Shaping a minibinder for a transcriptional regulatory protein from Bacilli

How can a small protein cover a surface where oily and aromatic side chains lie among charged ones? Burying nonpolar groups is usually favorable, but taking a charge out of water has a cost. That is the problem at this site on a transcriptional regulatory protein from Bacilli. All structures and binding effects here are computed predictions, not experimental findings.

Target sequence: MTISIFIVEDDPMVLEVNKSFLNRLTGFTLIGEAQTCDEAYKRIAKCKPNLVLLDMYLPDKPGIELLQKIRNEQLPCDVIMVTAARDTKSVQDVIRMGAFDYLIKPFRFERFQTALQNYAETIKKLRTTTNMKQEDVDKWFGHTQDEVSLPKGLNDLTMKQILDGLIENNAAITSEQLAQNVGMARVTVRKYLDFLAGKGKVHIDLKYGTVGRPTKYYSIK

Starting binder, 66 residues: SRVRMRVRARDRGRDGEMILDFPAREAGPLLEYLWFEYGETGKPILRQAVIELVAVVIRIANAANQ

In silico complex, binder last:
């Protein structure tokens, strides 16, 4: 099943970032884009996407007005908000109007991937389930416990040692320094740090000079 | 393989320059880092770096599929 995506975003930079993130996922197809609420509404009504990625701040109207219009006119598309707005009021208003998820810009690829894959899984279940049971409802609202497994080639004990080393070091640290601190090969430590950064558990800072290559510094997020 | 790129942008009438030199496999993580830094600082040089790096990430991805 391929899920059709429509993006409403007026900033060309952010639009292209979203497209590059979407290009890394299978099962999703970009079928349209718009830079204003009014343009978006007309195109969405015509092309009928499954999912709309909708910015709150658009040049003609706030994006929440498009969400309201979609709901009022009962268009059968779902919405994930993608916005710089962080205040509790904005988030609450979006949740109350039935957005599936809320992504605060900037965001990591992992968070984008999680939002879209959760949407795809949910829609697949809704289309194949005639009647929901309490356990189905619980999964929708996040009341079940998921087990997180490590990819092949990583193990729990080494991961714990690396995390402990990051926590004990009060400042951002290079993979070389961390490897020295925990007594591991630099390649091993870098592998685990890159995995943790991909999961959003570790922050990577790049330090730049006027000329030269950046150095990666890692810290607990 | 490695990528070297020179990014230029104007900030309040002043020219700025950033030189990026990185392994191709790190283009994605670097894009995300620069996007976050732009979100925190609003600096035009970072915005321009993100724009140009997106094109690089797409080009690298397309080449790997060929």
């Amino acid at each position: 099943m391929t899920i059709s995506i429509f993006i409403v975003e007026d900033d060309p930079m952010v639009l292209e970032v979203n497209k590059s993130f979407l290009n890394r996922l299978t099962g999703f197809t970009l079928i349209g884009e718009a830079q204003t609420c009014d343009e978006a509404y007309k195109r969405i009504a015509k092309c009928k996407p499954n999912l709309v990625l909708l910015d709150m701040y658009l040049p003609d109207k706030p994006g929440i007005e498009l969400l309201q219009k979609i709901r009022n006119e009962q268009l059968p598309c779902d919405v994930i908000m993608v916005t710089a707005a962080r205040d509790t009021k904005s988030v609450q208003d979006v949740i109350r109007m039935g957005a599936f998820d809320y992504l605060i810009k900037p965001f990591r690829f992992e968070r984008f991937q999680t939002a879209l894959q959760n949407y795809a899984e949910t829609i697949k279940k809704l289309r194949t389930t005639t009647n929901m049971k309490q356990e189905d409802v619980d999964k929708w609202f996040g009341h079940t416990q998921d087990e997180v497994s490590l990819p092949k080639g990583l193990n729990d004990l080494t991961m714990k040692q690396i995390l402990d080393g990051l926590i004990e070091n009060n400042a951002a640290i290079t993979s070389e320094q961390l490897a020295q601190n925990v007594g591991m090969a630099r390649v091993t430590v870098r592998k685990y740090l890159d995995f943790l950064a991909g999961k959003g558990k570790v922050h990577i800072d790049l330090k730049y000079g006027t000329v030269g290559r950046p150095t990666k510094y890692y810290s607990i997020k | 393989s490695r990528v070297r790129m020179r990014v230029r942008a104007r900030d309040r009438g002043r020219d700025g320059e950033m030189i990026l030199d990185f392994p191709a496999r790190e283009a994605g993580p670097l894009l995300e880092y620069l996007w976050f830094e732009y979100g925190e600082t609003g600096k035009p040089i970072l915005r321009q770096a993100v724009i140009e790096l997106v094109a690089v990430v797409i080009r690298i991805a397309n080449a790997a599929n060929q």

Each step makes mutations in the binder and is compared with the parent sequence, meaning the best design so far.

Binder helix 1 carries E32, which forms a salt bridge with target R24 and rests against F21, R108 and F109, and Y33, which touches target Y208 and hydrogen-bonds to the L206 backbone. How do E32->K and Y33->I alter the interaction? It is predicted to be greatly diminished, and the parent stays. No reliable bound structure emerges. Lysine may be repelled by the target's arginines, though either mutation could be responsible.

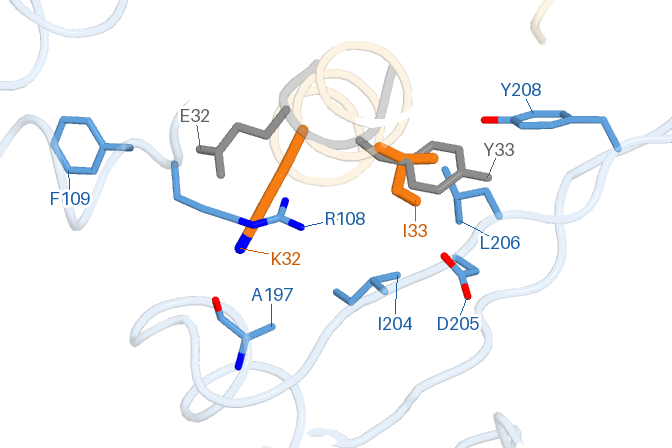
E32->K and Y33->I overlaid on the parent's pose near target R108, F109, L206 and Y208, with old side chains gray, new ones orange and target residues blue. The close-ups each come from a single predicted structure, whose polar contacts are dashed; a bond that most other predictions lack is treated as absent in the text.

In helix 1, binder L30 leans on target Y208, while binder L34 has no lasting contact. Should L30->I with L34->S be prioritized? No, predicted binding falls sharply. The variant cannot be placed with confidence; a small polar serine may weaken the packing that supports the helix.

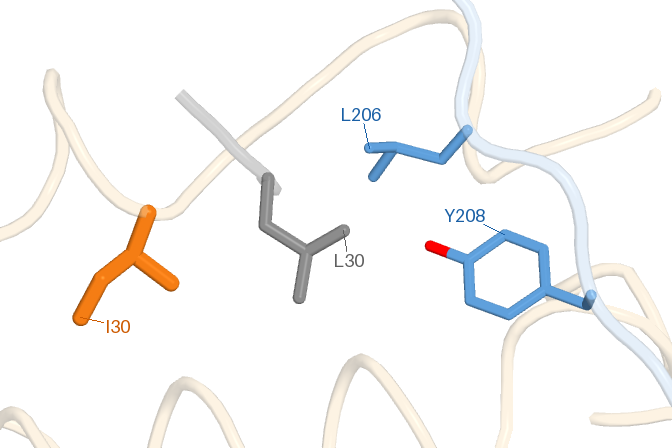
L30->I overlaid on the parent's pose near target L206 and Y208.

Binder E32 still pairs with target R24, and binder Y33 lies against target L206 and Y208. Does binding drop with E32->W and Y33->K? Yes, it is predicted to drop steeply. The bound arrangement is uncertain, but tryptophan cannot replace glutamate's salt bridge, which may contribute.

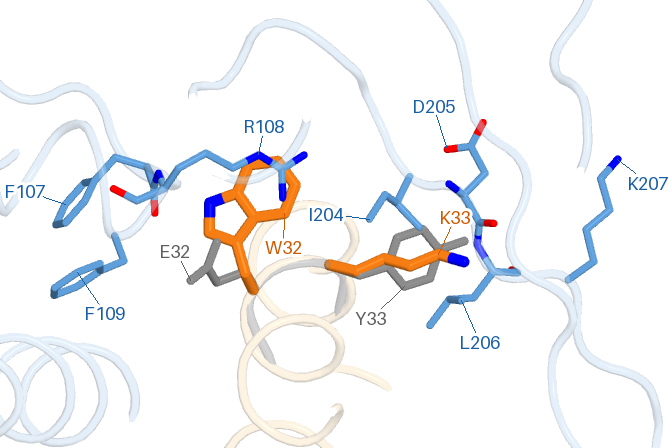
E32->W and Y33->K overlaid on the parent's pose near target R108, F109 and L206.

Y33->D alone replaces the ring beside target L206 and Y208. Is it true that this would impair recognition? Not true; predicted recognition improves greatly, and this becomes the parent sequence. D33 still touches target L206 and forms a salt bridge with K216, suggesting that an acid suits this spot. In binder strand 2, M18 now meets target Y208, and I19 gains a backbone hydrogen bond with target G212.

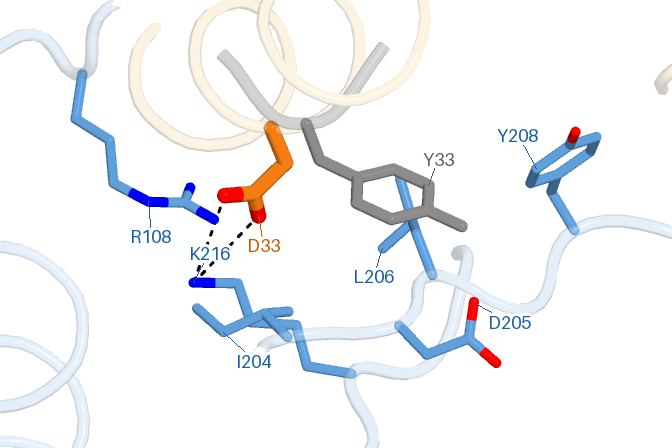
Y33->D near target R108, L206, Y208 and K216.

Binder D21, in strand 2, grazes target G212 and R213, and binder K43, in a loop, hydrogen-bonds to target Y208. What happens to binding with D21->Q and K43->M? It is expected to go far down. Q21 remains peripheral and M43 makes no lasting contact, so the lost hydrogen bond is a plausible cause.

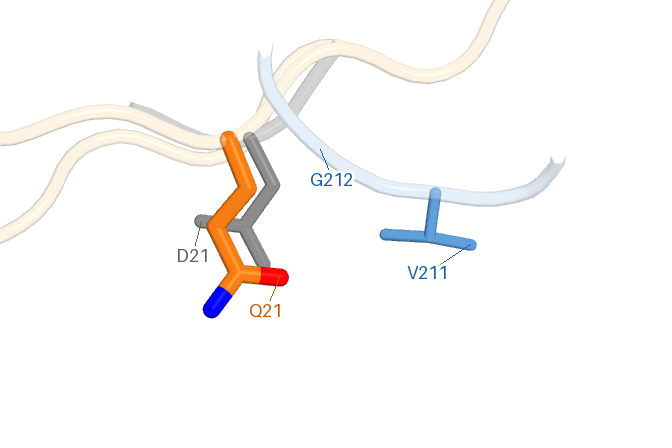
D21->Q near target V211 and G212.

In helix 1, binder E26 and E32 pair with target R213 and R24, respectively. How do E26->D and E32->W alter the interaction? The modelled interaction is severely diminished, with no dependable structure. Shortening one acid and removing the other may disrupt both pairings.

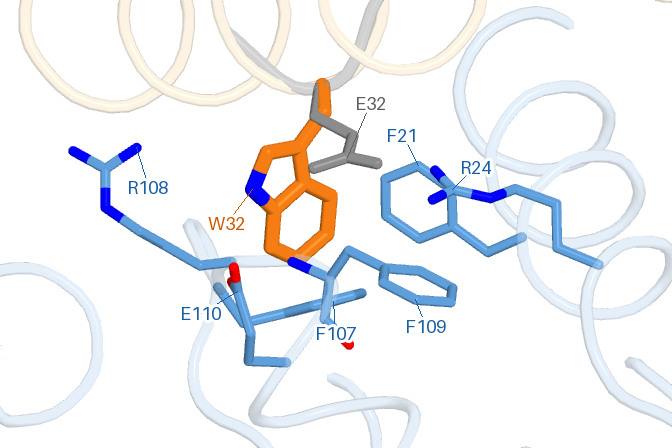
E32->W overlaid on the parent's pose near target F21, R24 and F109.

Binder D33 touches target L206 and pairs with K216. Does D33->Q deserve priority? No, computed binding falls. Q33 holds no steady contact, and strand 2 loses contacts with target Y208, G212 and P214. Since glutamine is polar but neutral, the negative charge probably matters.

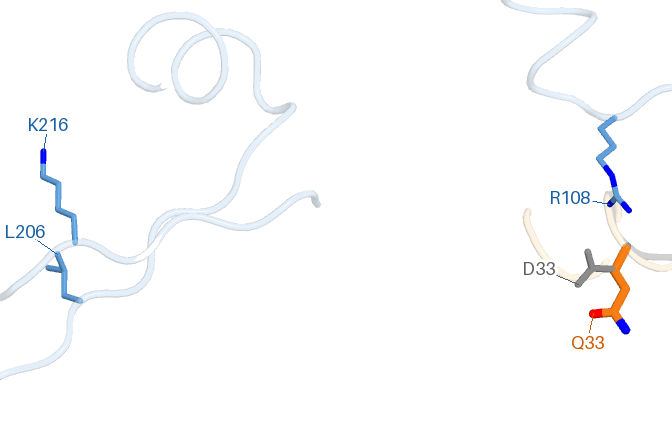
D33->Q near target R108, L206 and K216.

Binder G39, in helix 1, only brushes target P106, while binder L46, in helix 2, rests on target Y208. Does binding drop with G39->I and L46->V? No, it is predicted to climb, and both mutations are carried forward. I39 settles against target P106, V46 loses its contact, and binder E32 and D33 gain salt bridges with target R108. Covering the nonpolar proline may help, but neither mutation is tested alone.

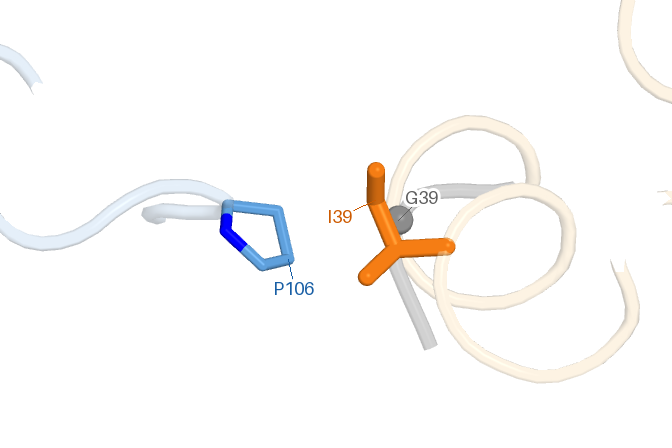
G39->I beside target P106.

Binder E32 now pairs with target R24 and R108, and binder N62, in helix 2, hydrogen-bonds to target N23. Is it true that E32->K with N62->L would impair recognition? True, predicted recognition is badly impaired. No clear binding mode appears. Lysine between arginines is probably unfavorable, and leucine's side chain cannot hydrogen-bond.

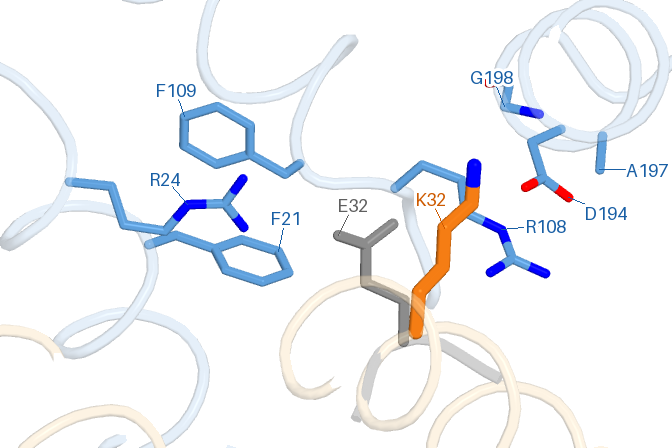
E32->K overlaid on the parent's pose near target F21, R24 and R108.

In helix 1, binder F36 lies across target P106, F107 and R108, while binder E40 has no regular partner. What happens with F36->M and E40->M? Binding is expected to go down sharply. The complex is too uncertain to interpret, though flexible methionine may cover this loop less well than a flat ring.

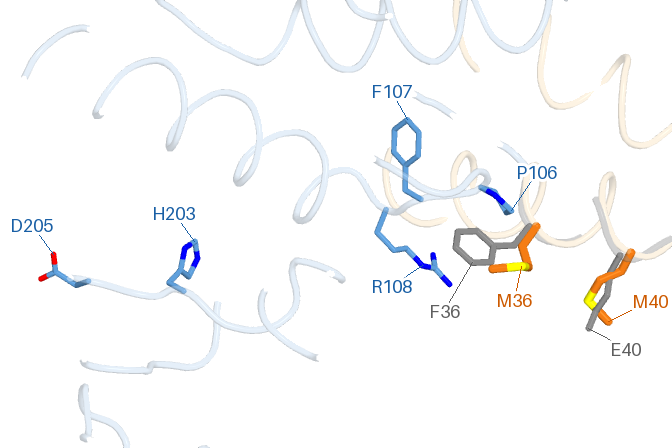
F36->M and E40->M near target P106, F107, R108 and H203.

In helix 2, binder A55 has no stable contact, and A61 just reaches target N23. How do A55->P and A61->W alter the interaction? It is enhanced in the prediction, and both join the parent sequence. W61 lies against target R24, and binder E40 now touches target H203. An aromatic ring against arginine could explain the gain. P55 makes no steady contact, and although proline often strains helices, its own effect is unknown.

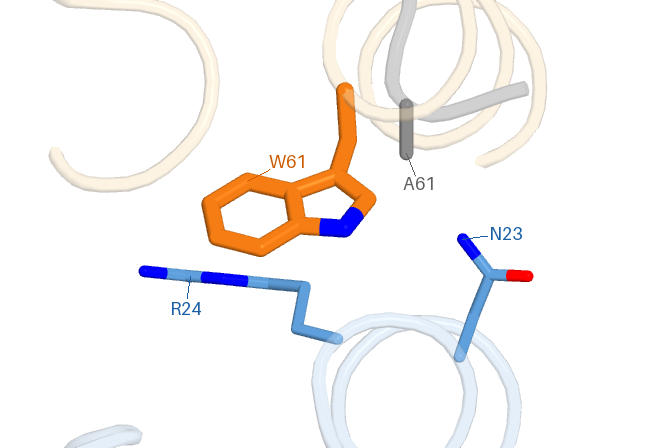
A61->W near target N23 and R24.

In helix 1, binder L31 skims target V17 and S20, while binder W35 nestles among target V17, F21, K105, P106 and F107. Should L31->V with W35->Y be prioritized? No, predicted binding falls. V31 stays marginal, and Y35 gains target M13 but loses F21, K105 and F107. The smaller ring probably fills this space less fully.

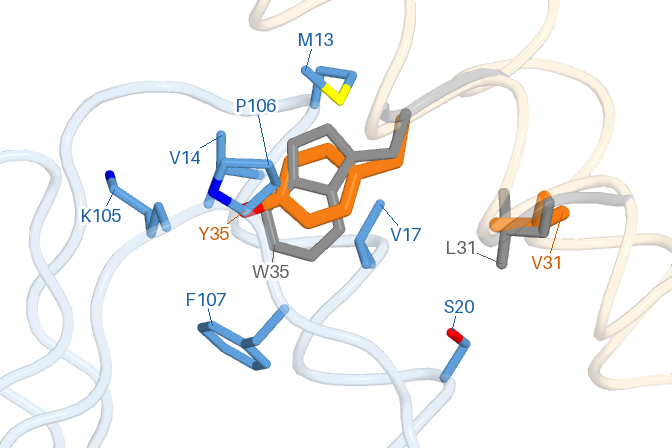
W35->Y and L31->V near target M13, V17, P106 and F107.

Binder D21 touches target G212, and binder E32 bridges target R24 and R108. Does binding drop with D21->Y and E32->Q? Yes, modelled binding drops heavily, leaving no trustworthy structure. Glutamine keeps glutamate's shape without its charge, which hints that the charge matters, although the bulky tyrosine may also interfere.

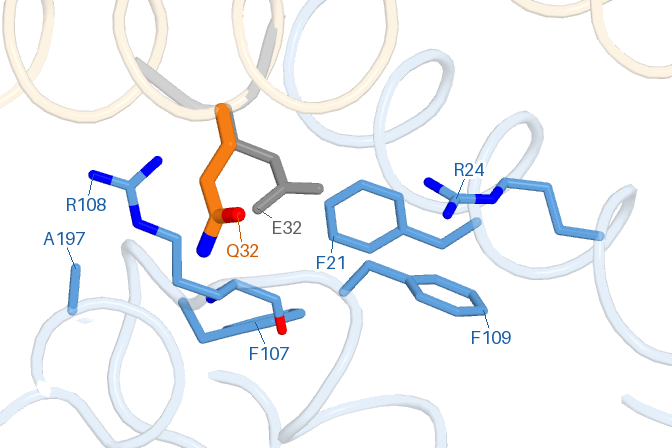
E32->Q overlaid on the parent's pose near target R24, R108 and F109.

Binder W61 rests against target R24. Is it true that W61->E would impair recognition? True, recognition is predicted to suffer. E61 keeps the contact and even forms a salt bridge with that arginine. A broad ring may be worth more here than a charge pair competing with water.

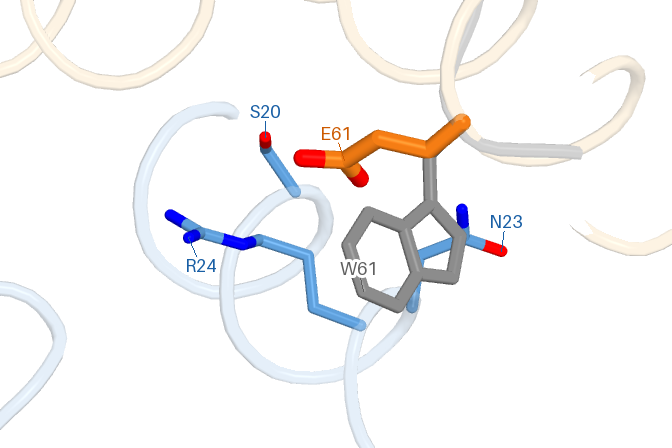
W61->E near target S20, N23 and R24, with the parent overlaid on the new pose.

Binder L30 now touches target P214, while binder E32 supplements its salt bridges with a hydrogen bond to the target's F109 backbone. What happens with L30->I and E32->D? Predicted binding goes far down. I30 loses its contact. D32 keeps target R108 and the hydrogen bond, but loses R24 and F21 and sits near the like-charged E110. The shorter acid seems unable to span the site, though I30 may share the blame.

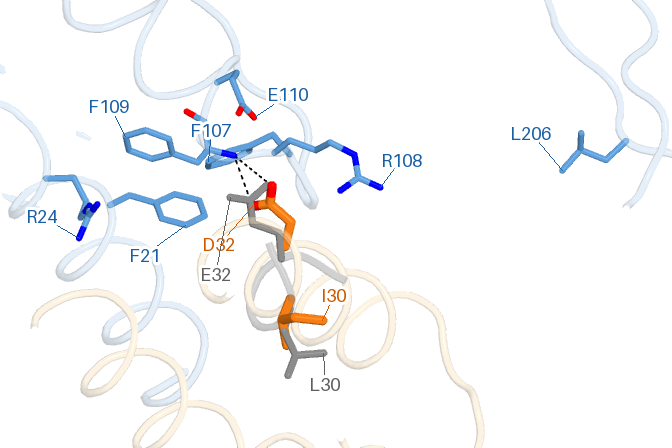
E32->D and L30->I near target F21, R24, R108 and E110.

Binder P29, in helix 1, lightly touches target R108, and binder R47, in helix 2, pairs with target D11 and lies along M13. How do P29->S and R47->L alter the interaction? It is computed to be greatly diminished. No convincing placement is found; losing the salt bridge is one possible reason.

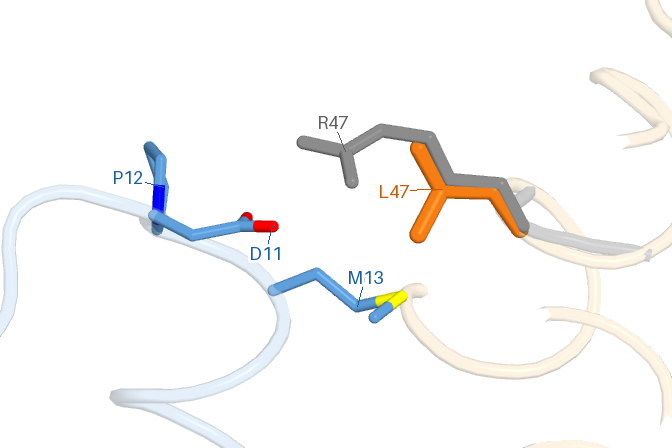
R47->L overlaid on the parent's pose near target D11, P12 and M13.

Binder W61 covers target R24, and binder N62 hydrogen-bonds to target N23. Should W61->D with N62->R be prioritized? No, expected binding falls. D61 still touches target R24, but R62 only grazes target N23. Losing the ring and the hydrogen bond may both count.

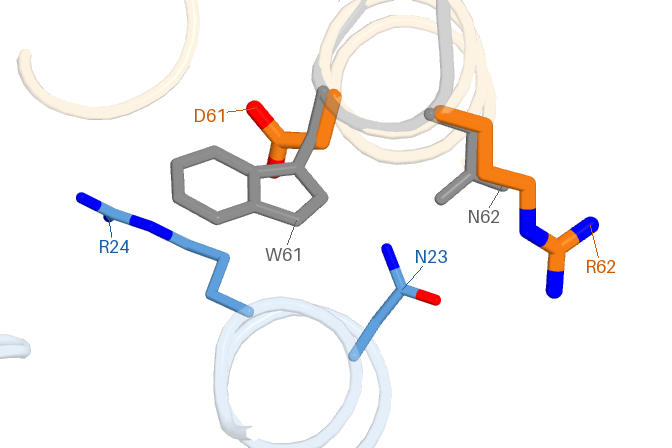
W61->D and N62->R near target N23 and R24.

The best design overall carries Y33->D, G39->I, L46->V, A55->P and A61->W. It is predicted to bind far better than the start, with a confidently modelled interface.

Final sequence: SRVRMRVRARDRGRDGEMILDFPAREAGPLLEDLWFEYIETGKPIVRQAVIELVPVVIRIWNAANQ

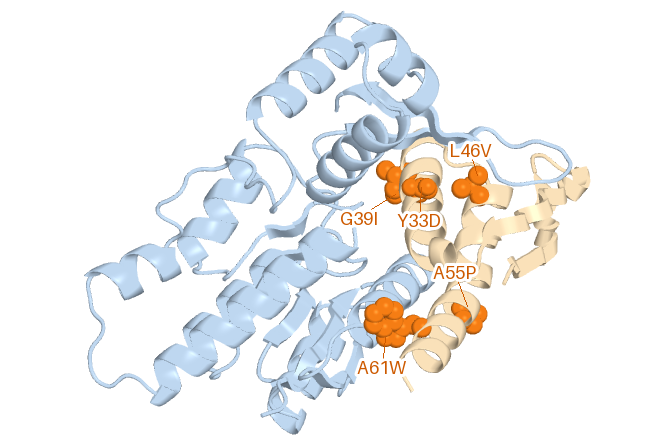
The final complex, with the target pale blue, the binder pale orange and side chains that differ from the start as orange spheres.

The predictions favor a binder whose helix 1 sets acids beside large nonpolar groups. Glutamate at 32 reaches target R24 and R108, and aspartate at 33 reaches target R108 and K216. Tryptophan at 35, phenylalanine at 36 and isoleucine at 39 cover the patch around target P106. On helix 2, they favor arginine at 47 for target D11, tryptophan at 61 for target R24 and asparagine at 62 for target N23. The evidence is most direct at binder positions 33 and 61, the only ones mutated alone.

The predictions disfavor replacing the acid at 33 or trading the ring at 61 for an acid, even one that makes a salt bridge. Paired mutations also argue against reversing, removing or shortening the acid at 32, shrinking or removing the rings at 35 and 36, and putting nonpolar side chains at 43, 47 or 62.